Student: Which surface of the target does this minibinder cover? The target is glycine cleavage system protein H from Paraconexibacter.

Target sequence: MRGTYIEVDGFTLDPGLLYDPQTHMWVEPRDGGIVRVGFDPLGRETSGDIVSLSFVPVGTVVDRGGSFGDVEAAKLVGPLLSPVAGTVRAHSADALADPGMVNHDPLGAWLVELEPDPGTPPADGLLTGDALPEWFSAEVARFRAKGMIAE

Starting binder: MSFREEAREVLEEIAELYERGLTRSPRFRELLRRLRRLIRRAERNPELLEELLEVAEEVQEEAFPDIEIEIEVQEVNGKIRVKFGIFLRRRR

Co-folded model of the target and the binder:
Amino acid sequence: MRGTYIEVDGFTLDPGLLYDPQTHMWVEPRDGGIVRVGFDPLGRETSGDIVSLSFVPVGTVVDRGGSFGDVEAAKLVGPLLSPVAGTVRAHSADALADPGMVNHDPLGAWLVELEPDPGTPPADGLLTGDALPEWFSAEVARFRAKGMIAE
Amino acid sequence: MSFREEAREVLEEIAELYERGLTRSPRFRELLRRLRRLIRRAERNPELLEELLEVAEEVQEEAFPDIEIEIEVQEVNGKIRVKFGIFLRRRR
Repeated sequence: MRGTYIEVDGFTLDPGLLYDPQTHMWVEPRDGGIVRVGFDPLGRETSGDIVSLSFVPVGTVVDRGGSFGDVEAAKLVGPLLSPVAGTVRAHSADALADPGMVNHDPLGAWLVELEPDPGTPPADGLLTGDALPEWFSAEVARFRAKGMIAE
Repeated sequence: MSFREEAREVLEEIAELYERGLTRSPRFRELLRRLRRLIRRAERNPELLEELLEVAEEVQEEAFPDIEIEIEVQEVNGKIRVKFGIFLRRRR
């Protein structure tokens, strides 16, 4: 149900996106077998304000959980971890030029496009639709218990 | 300056600015860039990684009881990856 957002514990989710519970990145399938990836709202919230992004070169092959770049943010310095195995096919010039768009609208701010590996379902291990409220609520509780987000 | 000395300087000032709420300052951004370079060196050198982990613990314990500095280390496909995080400690 694209365009019908849900609210979970004060966070907005798009139930039509696919969500990686390991990386807190969303995945959006596109025409031509391409996917877009970006931060889910917890991934964005726990990083703090993003200051800069960098991405590996177009053509780089990444594994699931492998790095497609780096982030520098107020609470986090580290690799950007891919929710899918594939090949980087495009960078978001807008996100590179203005990381503030990711801070304000993580669901609308894609980072890279990937071509998933042949024969590997891009949705493997990802959550969507009716699975999201219970999963995301549990994740919010977990991060609050660690002091990583405000109550 | 040695790796250990630079790591301590960078982490101490990051923690100080974080406690003061000055995470949007130009100085804080400069420190994040320096930390990224230190992390990249540590990812390629196990001795430097051990030093970074030791320094982070020392900085937190010796000067910043109200924050937690987290250095997360993973090995994926034979490569070491390091993530820095900082947050307020929860009180019981």

Tutor: It covers an exposed strand around the target's Val77, the nearby acids Asp49, Asp70 and Glu72, and the stretch from Ala145 to Met148, mainly using its second helix and second strand. All the structures and changes in binding here are computed, with none measured in a lab.

Student: The first mutant combines R40N, E70W and F84L. Binder Arg40 forms a salt bridge with target Asp70, Glu70 grazes target Lys146, and Phe84 packs against target Val77 and shares a backbone hydrogen bond with it. What happens?

Tutor: It comes out behind in the prediction, with no reliable pose. Lost charge pairing or reduced packing could contribute, but the mutations cannot be separated.

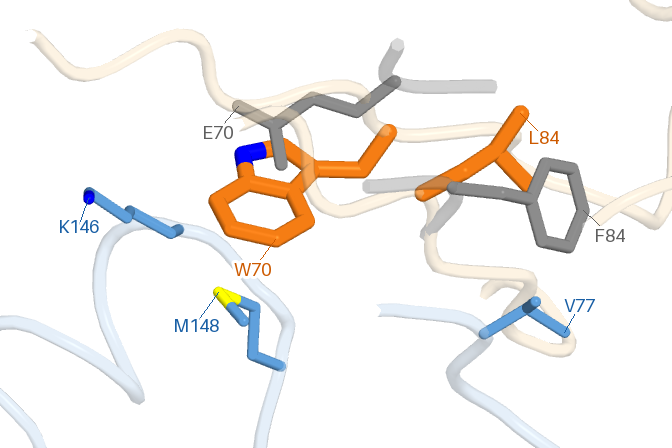
F84L and E70W near target Val77, Lys146 and Met148, with old side chains gray, new ones orange and target residues blue. Throughout, dashed lines are the polar contacts of just the one model drawn; the text counts only contacts that most of the models share.

Student: What about Y18E? Tyr18, in the binder's first helix, rests against target Lys75.

Tutor: That is expected to help, and it becomes the best design so far. Glu18 only brushes target Ala74 and Lys75. An acid may suit the nearby lysine, though no salt bridge appears.

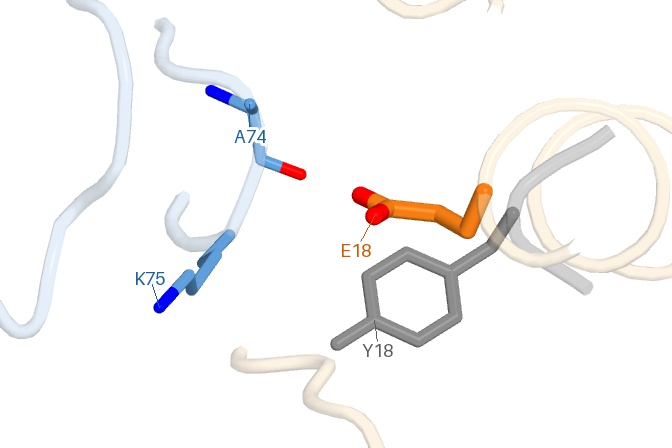
Y18E beside target Ala74 and Lys75.

Student: Next are Q74H, F84Y and L88K, in the binder's strands. Gln74 and Leu88 skim target Leu81 and Gly147 respectively, while Phe84 lies on target Val77.

Tutor: This mutant is predicted to bind much more weakly, and its placement is uncertain. Tyrosine's hydroxyl may fit poorly in a nonpolar contact, but the other mutations could be responsible.

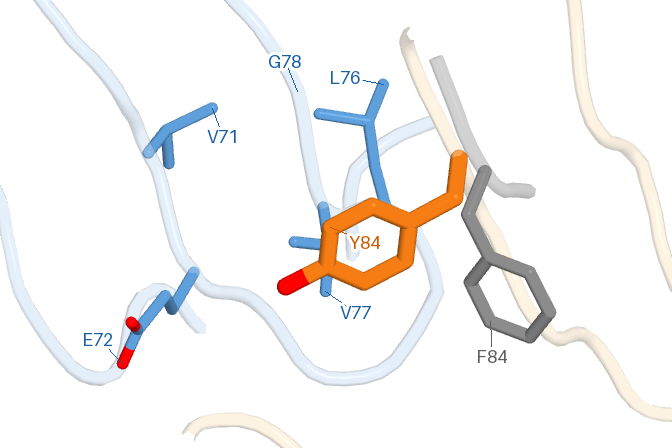
F84Y overlaid on the earlier pose, with target Val71, Glu72, Leu76, Val77 and Gly78.

Student: And R33N? Arg33, in the binder's second helix, just reaches target Glu72.

Tutor: It is expected to hurt, and no dependable pose emerges. So faint a contact explains little. Perhaps positive charge suits this acidic patch, or asparagine weakens the helix.

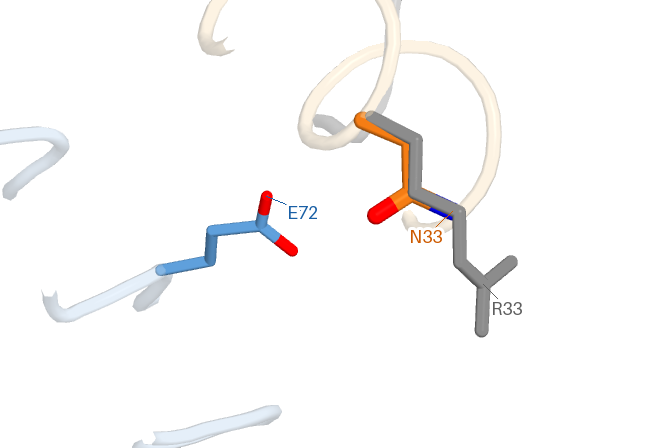
R33N near target Glu72.

Student: How do I39L, G85S and F87H fare? Binder Ile39 packs against target Val77, Gly85 lightly touches target Lys75 and Leu76, and Phe87 sits on target Met148.

Tutor: They come out far ahead in the prediction, and all three are carried forward. Leu39 and Ser85 keep the same partners, while His87 contacts target Gly147 and Met148 and hydrogen-bonds to the backbone of Lys146. Leucine generally suits helices, and serine suits strands better than glycine does, but no single mutation can take the credit.

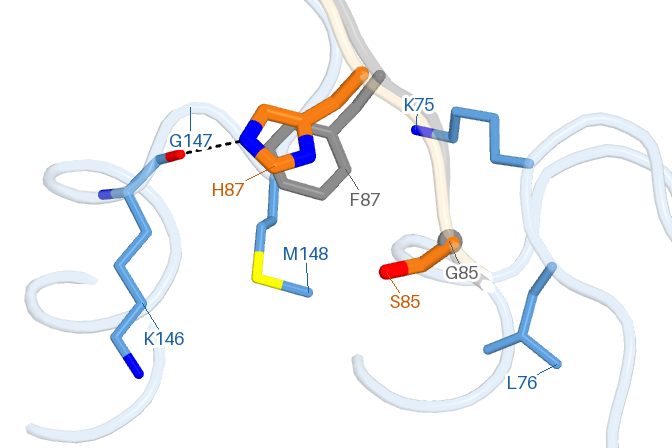
F87H and G85S with target Lys75, Leu76, Lys146, Gly147 and Met148.

Student: Binder Leu35, in the second helix, also touches target Val77. What does L35F do?

Tutor: It is predicted to be very damaging. Phe35 makes no lasting target contact, and the binder shifts toward target Lys75, losing packing on Val51 and Ala74. The ring is probably too bulky here.

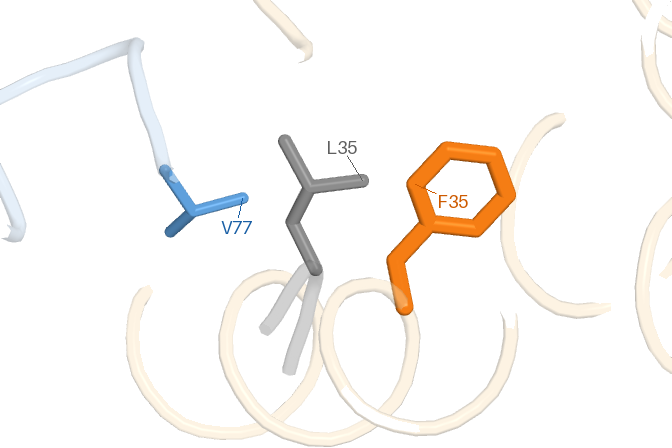
L35F beside target Val77.

Student: Take R29D, L35I and F84M. Binder Arg29 lies against target Val51, and Leu35 and Phe84 against target Val77.

Tutor: The prediction puts this mutant far behind. All three positions keep their partners, so the contacts leave the loss unexplained. Aspartate near an acidic surface, or a subtly poorer fit around Val77, might be the cause.

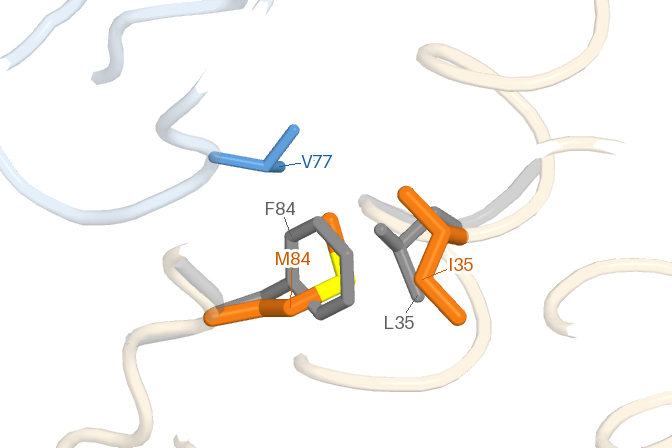
F84M and L35I around target Val77.

Student: What about L32Y, V76F and F84M? Binder Leu32 nestles among target Val51, Glu72, Ala73 and Val77. Binder Val76 touches target Gly65, and Phe84 covers target Val77.

Tutor: Much weaker binding is predicted, with no trustworthy pose. Tyrosine could crowd the enclosed site that leucine fills, although nothing isolates that effect.

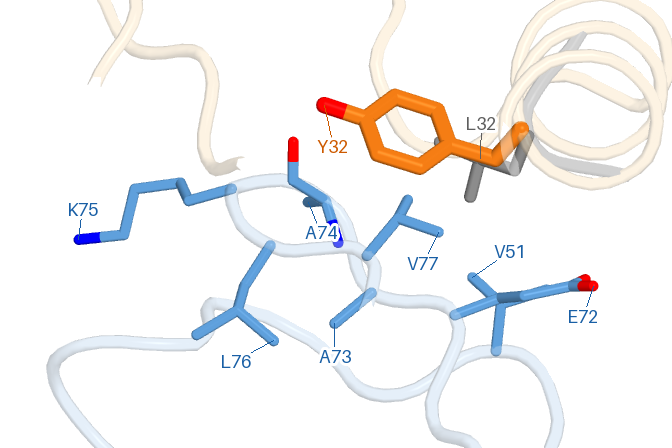
L32Y overlaid on the earlier pose, with target Val51 and Glu72 through Val77.

Student: And H87Y? Binder His87 bonds to the backbone of target Lys146 and packs against Gly147 and Met148.

Tutor: It is predicted to be tolerated, with little change, so histidine stays. Tyr87 packs against all three residues without the hydrogen bond. That bond seems dispensable, at least when a larger ring covers the patch.

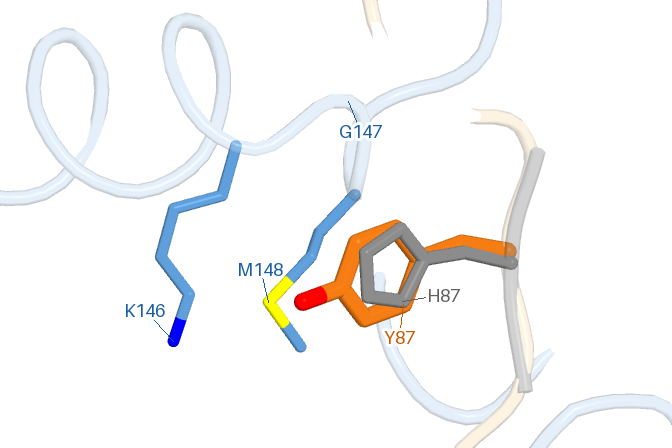
H87Y with target Lys146, Gly147 and Met148.

Student: Arg24, in a binder loop, forms a salt bridge with target Asp49. How does R24M do?

Tutor: That mutation is expected to hurt. Met24 still touches Asp49 but cannot pair with its charge, which probably accounts for the loss, though contacts also rearrange elsewhere.

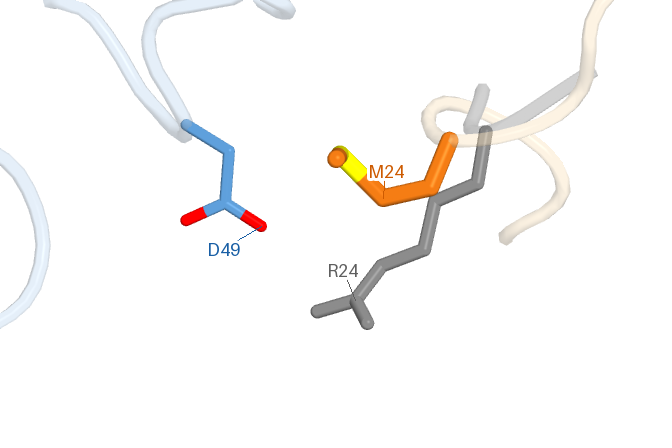
R24M beside target Asp49.

Student: What of R81Q? Arg81, in the binder's second strand, leans on target Ser67 and Pro79.

Tutor: This mutant is predicted to bind more tightly and becomes the best design so far. Gln81 hydrogen-bonds to the backbone of target Gly65 and Ser67, and both it and binder Val76 pack against Gly66. The shorter, neutral amide seems well matched to this loop's exposed backbone.

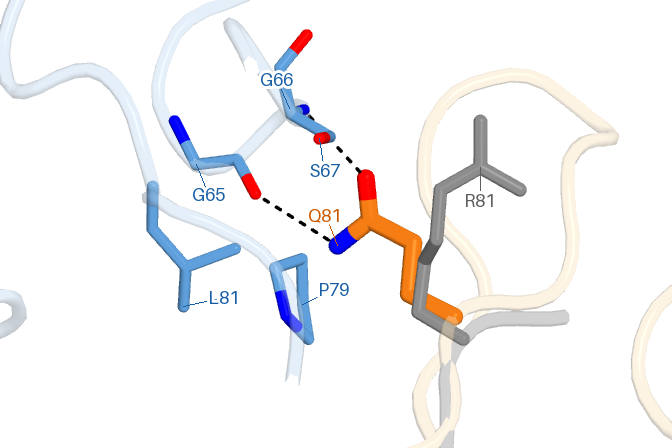
R81Q with target Gly65, Gly66, Ser67, Pro79 and Leu81.

Student: How about R40K, where the binder's arginine pairs with target Asp70?

Tutor: The prediction is about level, and arginine stays. Lys40 keeps the salt bridge and packs against Asp70, suggesting that either positive side chain serves.

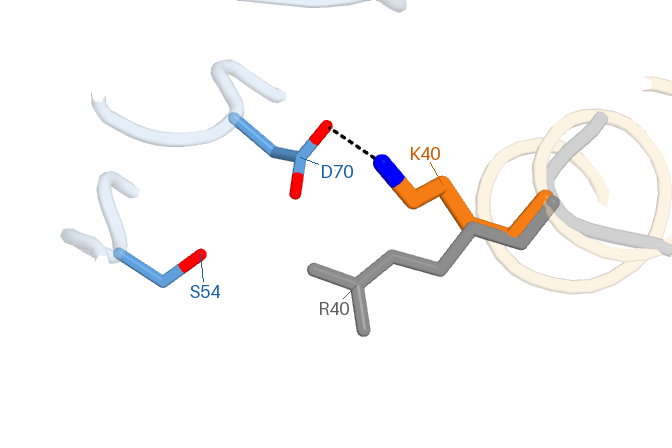
R40K near target Ser54 and Asp70.

Student: And R90H? Arg90, in the binder's tail, touches target Ala145 and hydrogen-bonds to its backbone.

Tutor: Predicted binding is essentially unchanged, so the mutation is not kept. His90 has no steady target contact, which implies that this peripheral interaction contributes little.

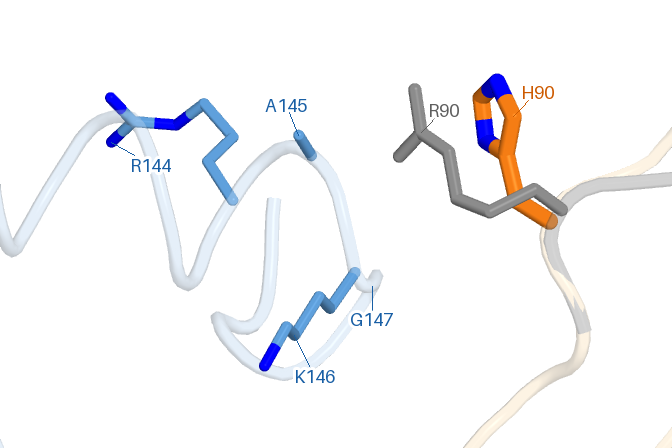
R90H near target Arg144, Ala145, Lys146 and Gly147.

Student: Consider L39A, R40S and L88D. Binder Leu39 packs against target Val77, Arg40 pairs with target Asp70, and Leu88 grazes target Lys146 and Gly147.

Tutor: Together they are expected to hurt badly. None of the new residues holds a target contact, and binder Phe84 and Ile86 lose their packing too. The short side chains at 39 and 40 probably cannot reach their partners, though Asp88 may also unsettle the strand.

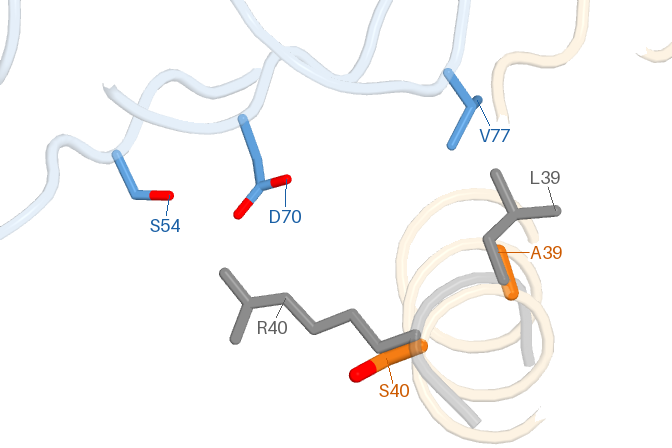
R40S and L39A with target Ser54, Asp70 and Val77.

Student: What happens with F28T, R33Q and I86M? Binder Phe28 rests on target Ala74, Arg33 brushes target Glu72, and Ile86 packs against target Lys75 with a backbone hydrogen bond.

Tutor: This mutant comes out behind in the prediction. Gln33 and Met86 retain those contacts, whereas Thr28 no longer holds on to the target. The missing ring is a plausible cause, but so is losing the charge at 33.

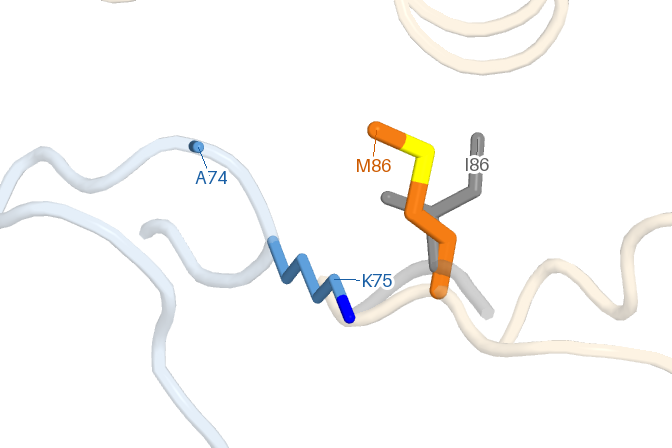
I86M beside target Ala74 and Lys75.

Student: Which design is best overall?

Tutor: The one carrying Y18E, I39L, R81Q, G85S and F87H. It comes out far ahead of the start in the prediction, with a confidently modelled interface.

Final binder: MSFREEAREVLEEIAELEERGLTRSPRFRELLRRLRRLLRRAERNPELLEELLEVAEEVQEEAFPDIEIEIEVQEVNGKIQVKFSIHLRRRR

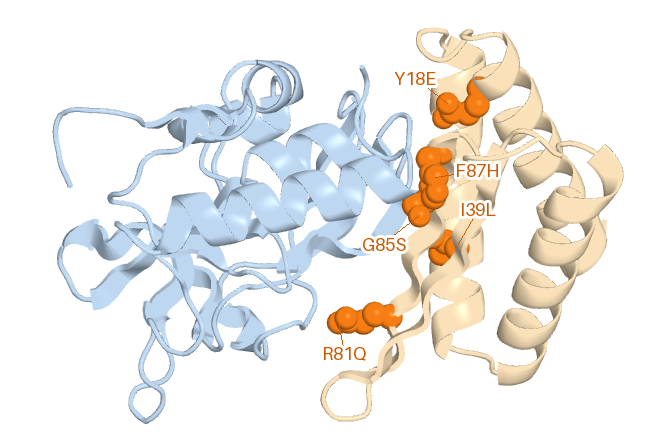
The final complex, with the target pale blue, the binder pale orange and side chains that differ from the start as orange spheres.

Student: So what does this target want from a binder?

Tutor: The predictions favor a snug nonpolar cluster around target Val77, made of binder Leu32, Leu35, Leu39 and Phe84, with Phe28 on target Ala74. Alongside it, the backbone of binder residues 84 and 86 pairs with the target's strand at Val77 and Lys75.

Around that core, they favor positive side chains facing the target's acids: Arg24 for Asp49, Arg36 for Glu72, and arginine or lysine at 40 for Asp70. Binder position 81 does better with glutamine against the target's loop backbone, and position 18 with glutamate near target Lys75. Position 87 accepts histidine or tyrosine against target Met148, while Arg90 seems optional.

They argue against a ring at binder position 35 and against removing the charge at 24 or 33. Enlarging Leu32, shrinking Phe28 or Leu39, and replacing Phe84 also look risky, though those changes appear only in combination with others.